Minibinder designs against an Imm42 family immunity protein from Capnocytophaga

The target is an Imm42 family immunity protein from Capnocytophaga; the sequence may be one domain of it.

Target sequence: MKNSIILGKKDVFCIEAELRQMQEYIFINYCLWGKGKMIGDNTVTTLLSSAKRMIEKVLDKKGNRKLSKEISSYSAKDITDYFMDFLWNESSELSNDIGSCNDECFQGFYLFLIEEKGYDWLLIKDENTEAYIDVKIPSNYIYVVFENFLKWIEQSTILVLRSFLEEKGGIH

Starting binder, 75 residues: MTEKQKEAIKKANEIKLILQALAIVVELLVKKSKSKKEQNELRQQYNDIADGPFDEDDKEKAKALVDLAEEALES

Computed backbone of the complex, before any changes:
């Protein structure tokens, strides 16, 4: 099994990832791509279990990310600011949040997903550059990419575990 | 640090990695199970392996779980 993968298309949406084994932990380096722009920092290493948990949360909330009528006329920037204020003031339990500042590779990034009619809308605030980015992705495309990412993590974990149980070694 | 000490640390690290990976494998099997009884049995098998020293009997039990997971991904 290769320890690296690219899932999806960089000019639409994709996940670029590499597994790393370091002593007693399995780590992952990953980032997102939206319309040719890198989102996150894939030179920063994250615990595999933390990334897996985030992916599962993204998938669990599929179908629960429509905009309320109160903010449906807002610009991308104003919706992003609205969601950031929500996270700050009330809760980390916003269904539209898909990993804002959660994993080390997304430190300084706010990441939100909206399910619109005909497309899924990815909203990003990069606090490192003060940039707002929005990406309209064909409906369901991002969820298929995340589903395949979870499957790849599970398959890779099975191969690593088999290797250790038969004394072959770990991920490179 | 002696060569025996280095080897013991390496083995302890490998066991921790094995248990982390096995937890992911067991939860994959739980997701694919349609029976609450089977789900409980799978989680109990993990807990039995993770509880106490990791020995050759635990290794064979872990291999059996990996066999199930490999089969599950083929279907």
């Amino acid at each position: 099994m290769k320890n690296s993968i690219i899932l999806g298309k960089k000019d639409v949406f994709c996940i670029e990832a590499e597994l790393r084994q370091m002593q007693e932990y399995i780590f992952i380096n990953y980032c997102l791509w939206g319309k040719g722009k890198m989102i996150g920092d894939n030179t920063v290493t994250t615990l595999l279990s933390s990334a897996k948990r985030m992916i599962e949360k993204v998938l669990d909330k599929k179908g629960n990310r429509k905009l309320s009528k109160e903010i449906s006329s807002y610009s991308a920037k104003d919706i992003t600011d609205y969601f950031m204020d929500f996270l700050w003031n009330e809760s980390s339990e916003l269904s539209n949040d898909i990993g804002s500042c959660n994993d080390e590779c997304f430190q300084g990034f706010y990441l939100f997903l909206i399910e619109e009619k005909g497309y899924d809308w990815l909203l990003i605030k990069d606090e490192n550059t003060e940039a707002y980015i929005d990406v309209k992705i064909p409906s369901n495309y991002i969820y298929v990419v995340f589903e395949n990412f979870l499957k790849w993590i599970e398959q890779s974990t099975i191969l690593v575990l088999r290797s250790f149980l038969e004394e072959k070694g770990g991920i490179h | 640090m002696t060569e025996k000490q280095k080897e013991a640390i390496k083995k302890a690290n490998e066991i921790k990695l094995i248990l982390q990976a096995l937890a992911i494998v067991v939860e994959l099997l739980v997701k694919k199970s349609k029976s609450k009884k089977e789900q409980n049995e799978l989680r109990q098998q993990y807990n039995d392996i993770a509880d106490g020293p990791f020995d050759e009997d635990d290794k064979e039990k872990a291999k059996a779980l990996v066999d199930l997971a490999e089969e599950a991904l083929e279907s």

Structures and binding outcomes here are all computed inferences; none has been observed in an experiment.

The first design carries the mutation A62P. Residue 62 is in the binder's helix 3, where the small alanine rests against the target's L165. What happens when proline takes its place?

Result: The design ranks far worse, and the starting design stays the running best. The model no longer settles on a dependable placement for P62. A likely reason is that proline disrupts a helix when placed inside one, which could disturb the whole face that helix 3 presents.

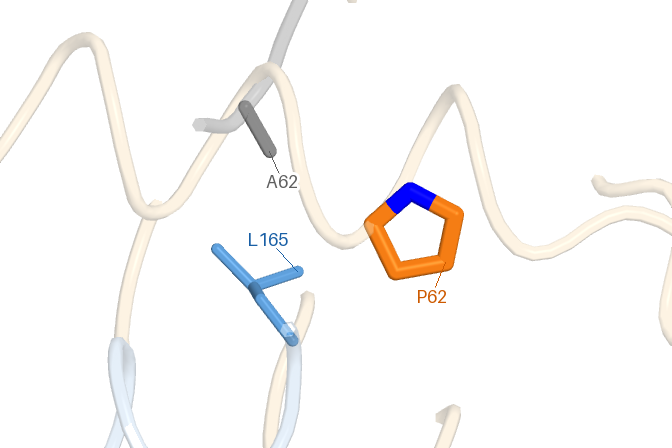
Close-up of A62P laid onto the earlier design's pose, with target residue L165; old side chain gray, new one orange, target blue. These views use one predicted model apiece and draw its polar contacts as dashes; the discussion ignores those that don't recur across predictions.

Next comes K63F, one position along helix 3. The binder's K63 also lies against the target's L165, and acidic E166 is close by. Does a large aromatic ring serve better than a lysine here?

Result: Predicted affinity falls, and the running best is unchanged. F63 still meets L165 and adds E166, while the binder's F54 gains L165 and its E70 gains contact with R162. K59, however, loses its contact with L165. More contact does not mean a better ranking here; perhaps a greasy ring suits the neighborhood of a charged glutamate less well than lysine does.

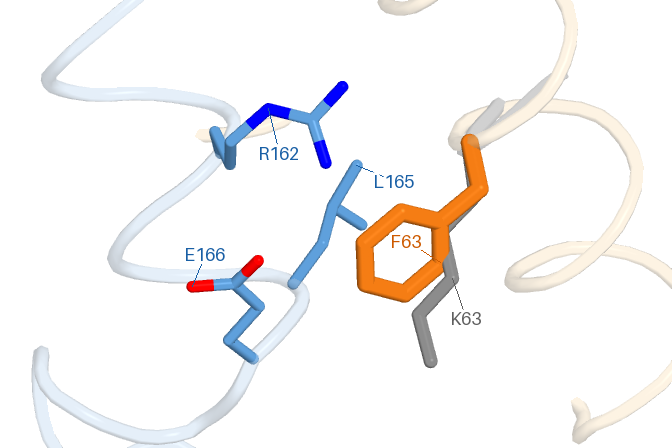
Close-up of K63F with target residues R162, L165 and E166.

The mutation E70D shortens an acidic side chain on helix 3 and keeps its charge. The binder's E70 forms a salt bridge with the target's R162 and also touches I158. Is the charge alone enough?

Result: The design is predicted to bind worse, so E70 stays. D70 keeps the salt bridge with R162 but loses I158. The shorter side chain probably cannot cover both neighbors.

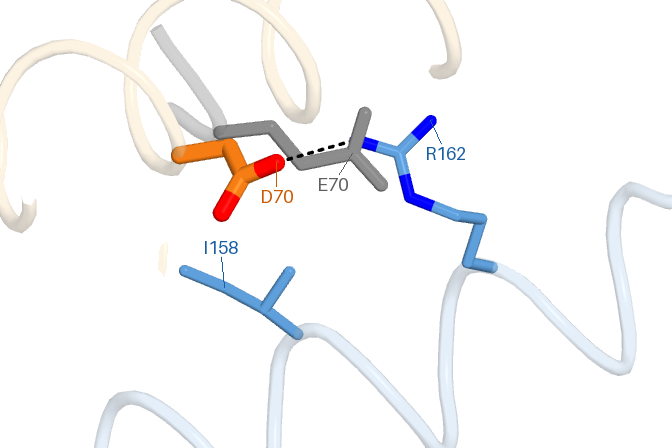
Close-up of E70D with target residues I158 and R162.

L22K places a charge on helix 1, where the binder's L22 sits against the target's L161. Can a long, flexible lysine replace the leucine?

Result: The mutation is predicted to destabilize the complex strongly, and the running best holds. K22 has no reliable modelled position. Leucine against leucine is a greasy pairing, and a charged group is likely to pay a high price for being buried there.

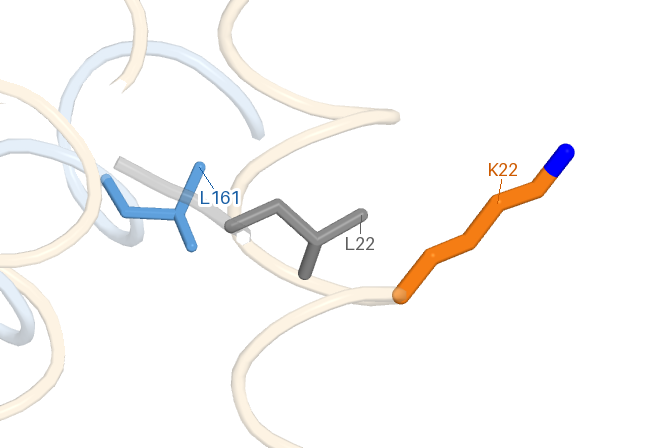
Close-up of L22K laid onto the earlier design's pose, with target residue L161.

L28Q tests a spot further along helix 1. The binder's L28 only grazes the target's E154 and I158, so would a polar side chain be more at home?

Result: The design ranks about level with the running best, which is kept. Q28 now touches K52 and E154, but elsewhere the binder loses N13's contact with E24, Q20's hydrogen bond to the backbone of E24, and K31's salt bridge with E154. The polar gains and losses may roughly cancel.

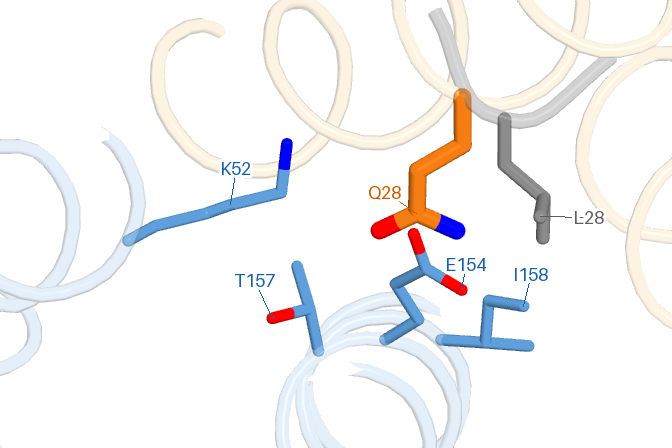
Close-up of L28Q with target residues K52, E154, T157 and I158.

F54W enlarges an aromatic residue in a binder loop. F54 makes only marginal contact with the target's L165. Does a bigger ring help?

Result: Predicted affinity hardly moves, and F54 remains. W54 does make fuller contact with L165, yet this brings no clear gain. The contacts do not explain why.

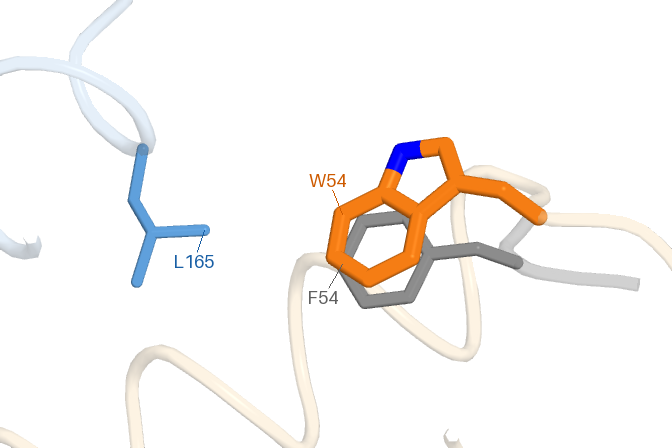
Close-up of F54W with target residue L165.

Two mutations arrive together on helix 1: L22E and V25M. The binder's L22 touches the target's L161, and its V25 touches I158 and L161. How does the pair fare, with an acid at one position and a longer greasy chain at the other?

Result: The design ranks far worse and is set aside. Neither new residue has a trustworthy modelled position. An acid facing L161 is a plausible cause, in keeping with the loss seen for L22K alone, but the share due to V25M is unknown.

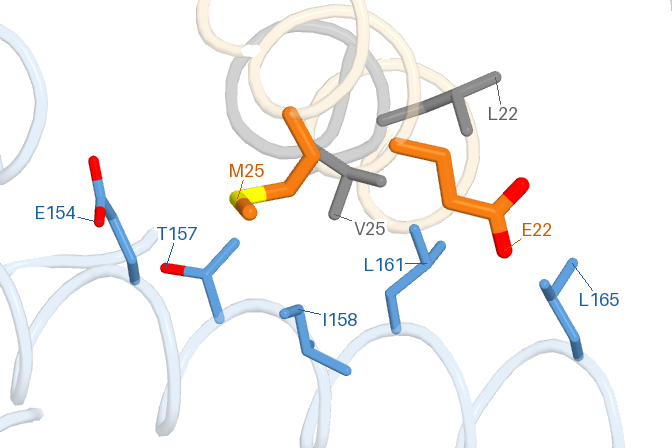
Close-up of L22E and V25M laid onto the earlier design's pose, with target residues E154, T157, I158, L161 and L165.

L17I swaps one greasy side chain for another of equal size but different branching. The binder's L17, on helix 1, touches the target's Q21, E24, I26 and F164. Can so small a change matter?

Result: The design is predicted to bind better and becomes the running best, so I17 is carried forward. I17 keeps E24, I26 and F164 but gives up Q21, while the binder's K16 gains a salt bridge with E24. The isoleucine shape may fit this spot better, with the new charge pairing as a possible bonus.

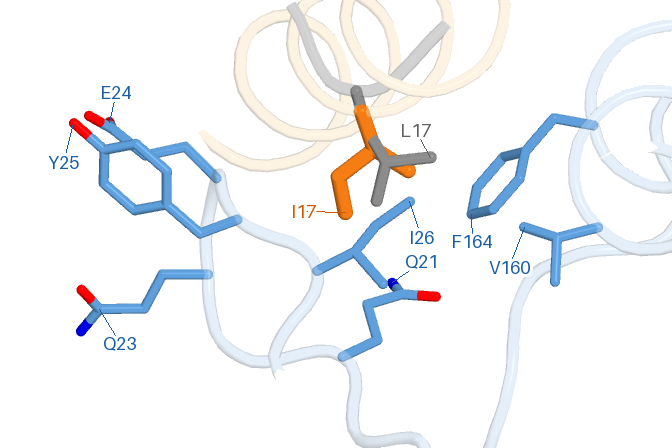
Close-up of L17I with target residues Q21, Q23, E24, Y25, I26, V160 and F164.

The next design combines I24K on helix 1 with F54Y in the loop. The binder's I24 touches the target's L48, K52 and T157, while F54 lies at the edge of L165. What does this pair do?

Result: The complex is predicted to be strongly destabilized, and the running best stands. The binder shifts in its modelled pose. K24 hydrogen-bonds to the backbone of the target's E24 and touches L161, and Y54 hydrogen-bonds to the backbone of G169, but N13 and E14 lose their contacts. Lysine is a poor match for a greasy site that also holds the positively charged K52, though the two mutations cannot be separated.

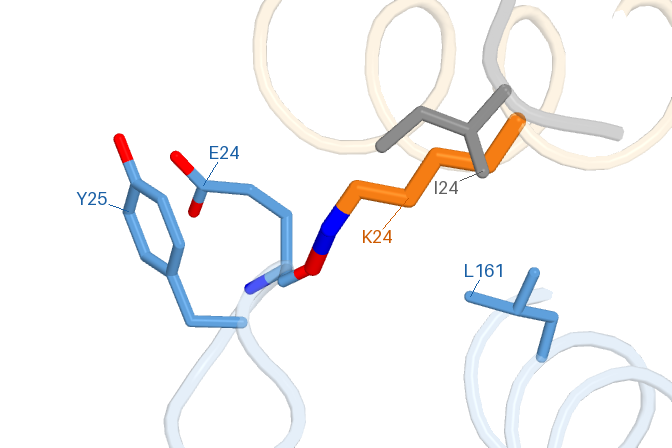
Close-up of I24K, with the old binder laid onto the new pose and target residues E24, Y25 and L161.

N13K and D67E are tried together. The binder's N13, early in helix 1, touches the target's Q23 and E24; its D67, on helix 3, forms a salt bridge with R162. Do a new positive charge and a longer acid improve matters?

Result: The design ranks worse, and both original residues stay. K13 touches only E24, E67 is left at the fringe of R162, and the binder's K59 loses its salt bridge with E167. Weaker charge pairing may account for the drop, but the blame cannot be divided.

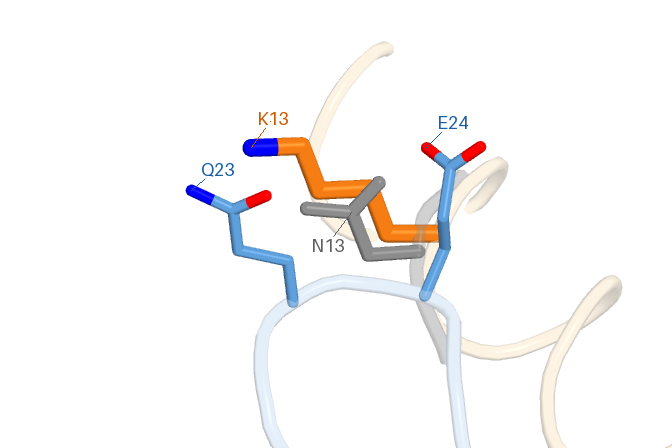
Close-up of N13K with target residues Q23 and E24.

L28F returns to position 28, where leucine only skims the target's E154 and I158. What does an aromatic ring do there?

Result: The mutation is predicted to stabilize the complex, and F28 joins the running best. It makes fuller contact with both E154 and I158, and the binder's V25 gains T157, while E70 gives up I158. The larger greasy surface probably fills space that leucine left open.

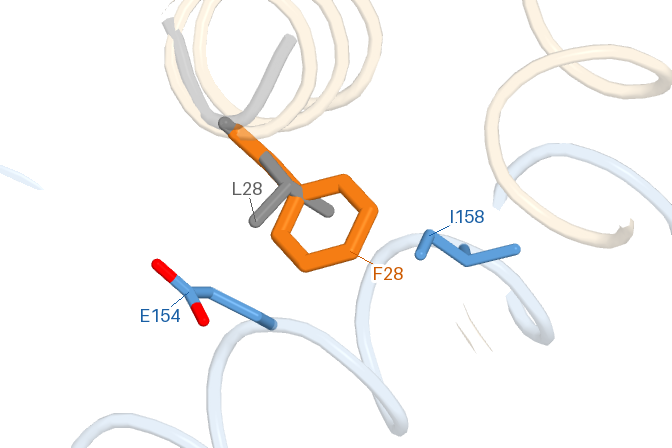
Close-up of L28F with target residues E154 and I158.

E14R and E27M change two acids on helix 1. The binder's E14 lies against the target's F164, and E27 is only loosely near K52. Does reversing one charge and removing another change the ranking?

Result: The design comes out about even, so neither mutation is kept. R14 holds F164 and adds a salt bridge with E167, I17 regains Q21, and M27 has no lasting contact with the target. Why the added salt bridge brings no clear gain is not evident from the contacts.

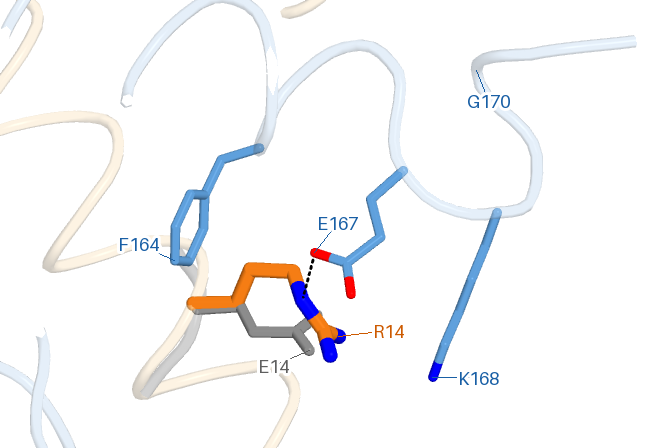
Close-up of E14R with target residues F164, E167, K168 and G170.

A21L and K59R enlarge one side chain on each of two helices. The binder's A21, on helix 1, touches only the target's L161; its K59, on helix 3, touches L165. Is there room for more?

Result: Predicted affinity rises, and L21 and R59 both enter the running best. L21 reaches I26, T157, V160 and L161. R59 hydrogen-bonds to the backbone of F164 and L165 and touches E167. Extra greasy contact at 21 and a well-anchored arginine at 59 are both plausible sources of the gain, which the pair must share.

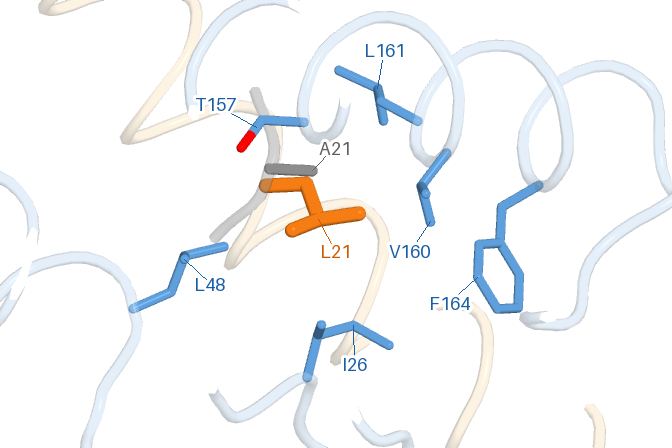
Close-up of A21L with target residues I26, L48, T157, V160, L161 and F164.

L21Y and K31N come next, both on helix 1. The binder's L21 touches the target's I26, T157, V160 and L161; K31 forms salt bridges with E56 and E154, though it also sits near the like-charged K52. Will a tyrosine and a neutral asparagine do?

Result: The design ranks far worse, and the running best is unchanged. Y21 touches the same four residues, but N31 makes no lasting contact, and N13 and E14 lose theirs. The lost salt bridges may contribute, as may a polar hydroxyl in greasy surroundings; the pair does not reveal which matters more.

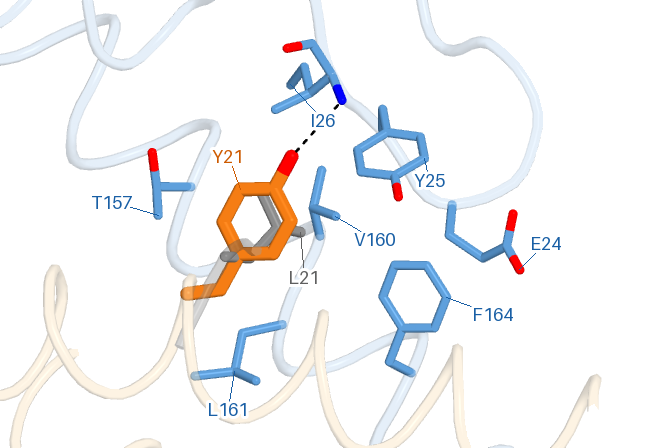
Close-up of L21Y with target residues E24, Y25, I26, T157, V160, L161 and F164.

N13H changes a polar residue near the start of helix 1. The binder's N13 touches the target's Q23 and E24. Does the histidine ring make a difference?

Result: The ranking is about the same, and N13 stays. H13 touches the same two residues, so one polar side chain seems to stand in for the other.

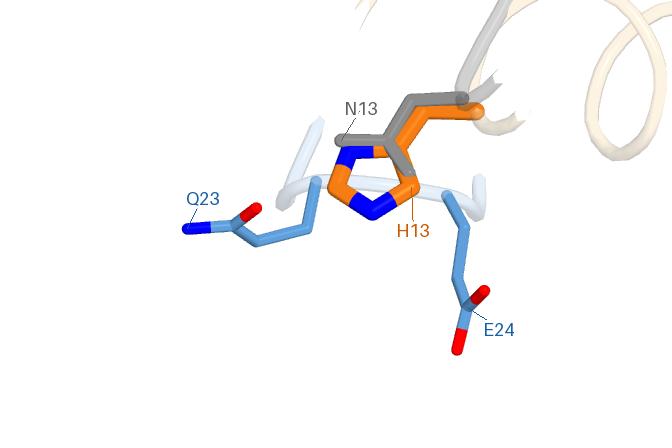
Close-up of N13H with target residues Q23 and E24.

I17L restores the original leucine, now among changed neighbors. The binder's I17 touches the target's Q21, E24, Y25, I26 and F164. Does isoleucine still matter?

Result: The design is predicted to bind worse, so I17 is retained. L17 touches the same five residues, but K16 loses its salt bridge with E24 and R59 its contact with E167, despite new contacts from Q20, L21 and K63. As with L17I, side-chain shape is the likeliest difference.

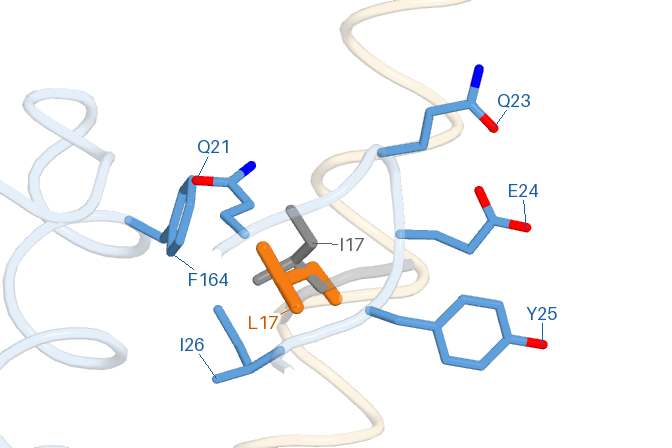
Close-up of I17L with target residues Q21, Q23, E24, Y25, I26 and F164.

I17S and I18K make two neighboring greasy positions polar. The binder's I17 touches the target's Q21, E24, Y25, I26 and F164, and I18 touches L161, F164 and L165. Can the interface absorb both?

Result: The design ranks about the same, and the running best is kept. S17 hydrogen-bonds to the backbone of E24 and touches Y25, K18 keeps L161 and F164, and N13 hydrogen-bonds to Y25. These polar contacts may offset the lost greasy ones.

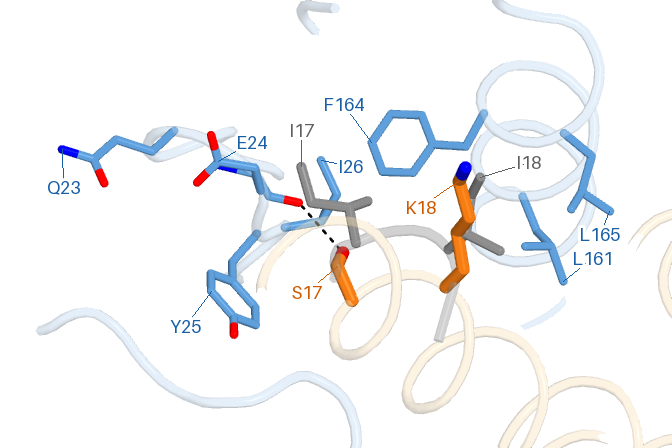
Close-up of I17S and I18K with target residues Q23, E24, Y25, I26, L161, F164 and L165.

The overall best is therefore the design that added A21L and K59R to L17I and L28F. It ranks far better than the starting design.

Final binder: MTEKQKEAIKKANEIKIILQLLAIVVEFLVKKSKSKKEQNELRQQYNDIADGPFDEDDREKAKALVDLAEEALES

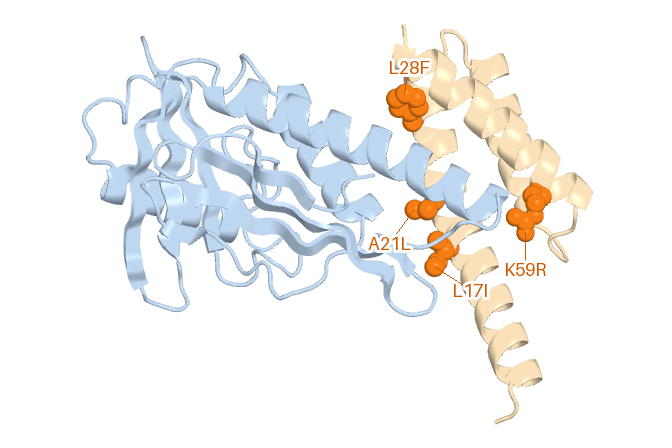
The whole final complex, target pale blue and binder pale orange, with the side chains that differ from the start as orange spheres.

What does this target want from a binder? The predictions favor a greasy stripe along helix 1 facing the target's T157, I158, L161 and F164. Position 22 calls for leucine: lysine alone, and glutamate alongside V25M, both rank far worse. Leucine at 21 and phenylalanine at 28 appear to use space that smaller or less fitting side chains leave empty, though the gain at 21 came together with K59R. Position 24 probably wants a greasy residue too, since lysine there fared badly, but only in a pair.

Position 17 favors isoleucine over leucine in both directions tested. Even so, serine there with lysine at 18 ranks about level, so this end of the helix may tolerate polar groups that find partners.

Around the stripe, charge should match charge. The predictions favor keeping acids at 67 and 70 for the target's R162, with glutamate better than aspartate at 70. A positive residue at 31 can pair with the target's E56 and E154, and arginine at 59 can hold the backbone near L165. The evidence for 31, 59 and 67 comes from paired mutations, so it is weaker. On helix 3, lysine is preferred to phenylalanine at 63, and proline at 62 is best avoided.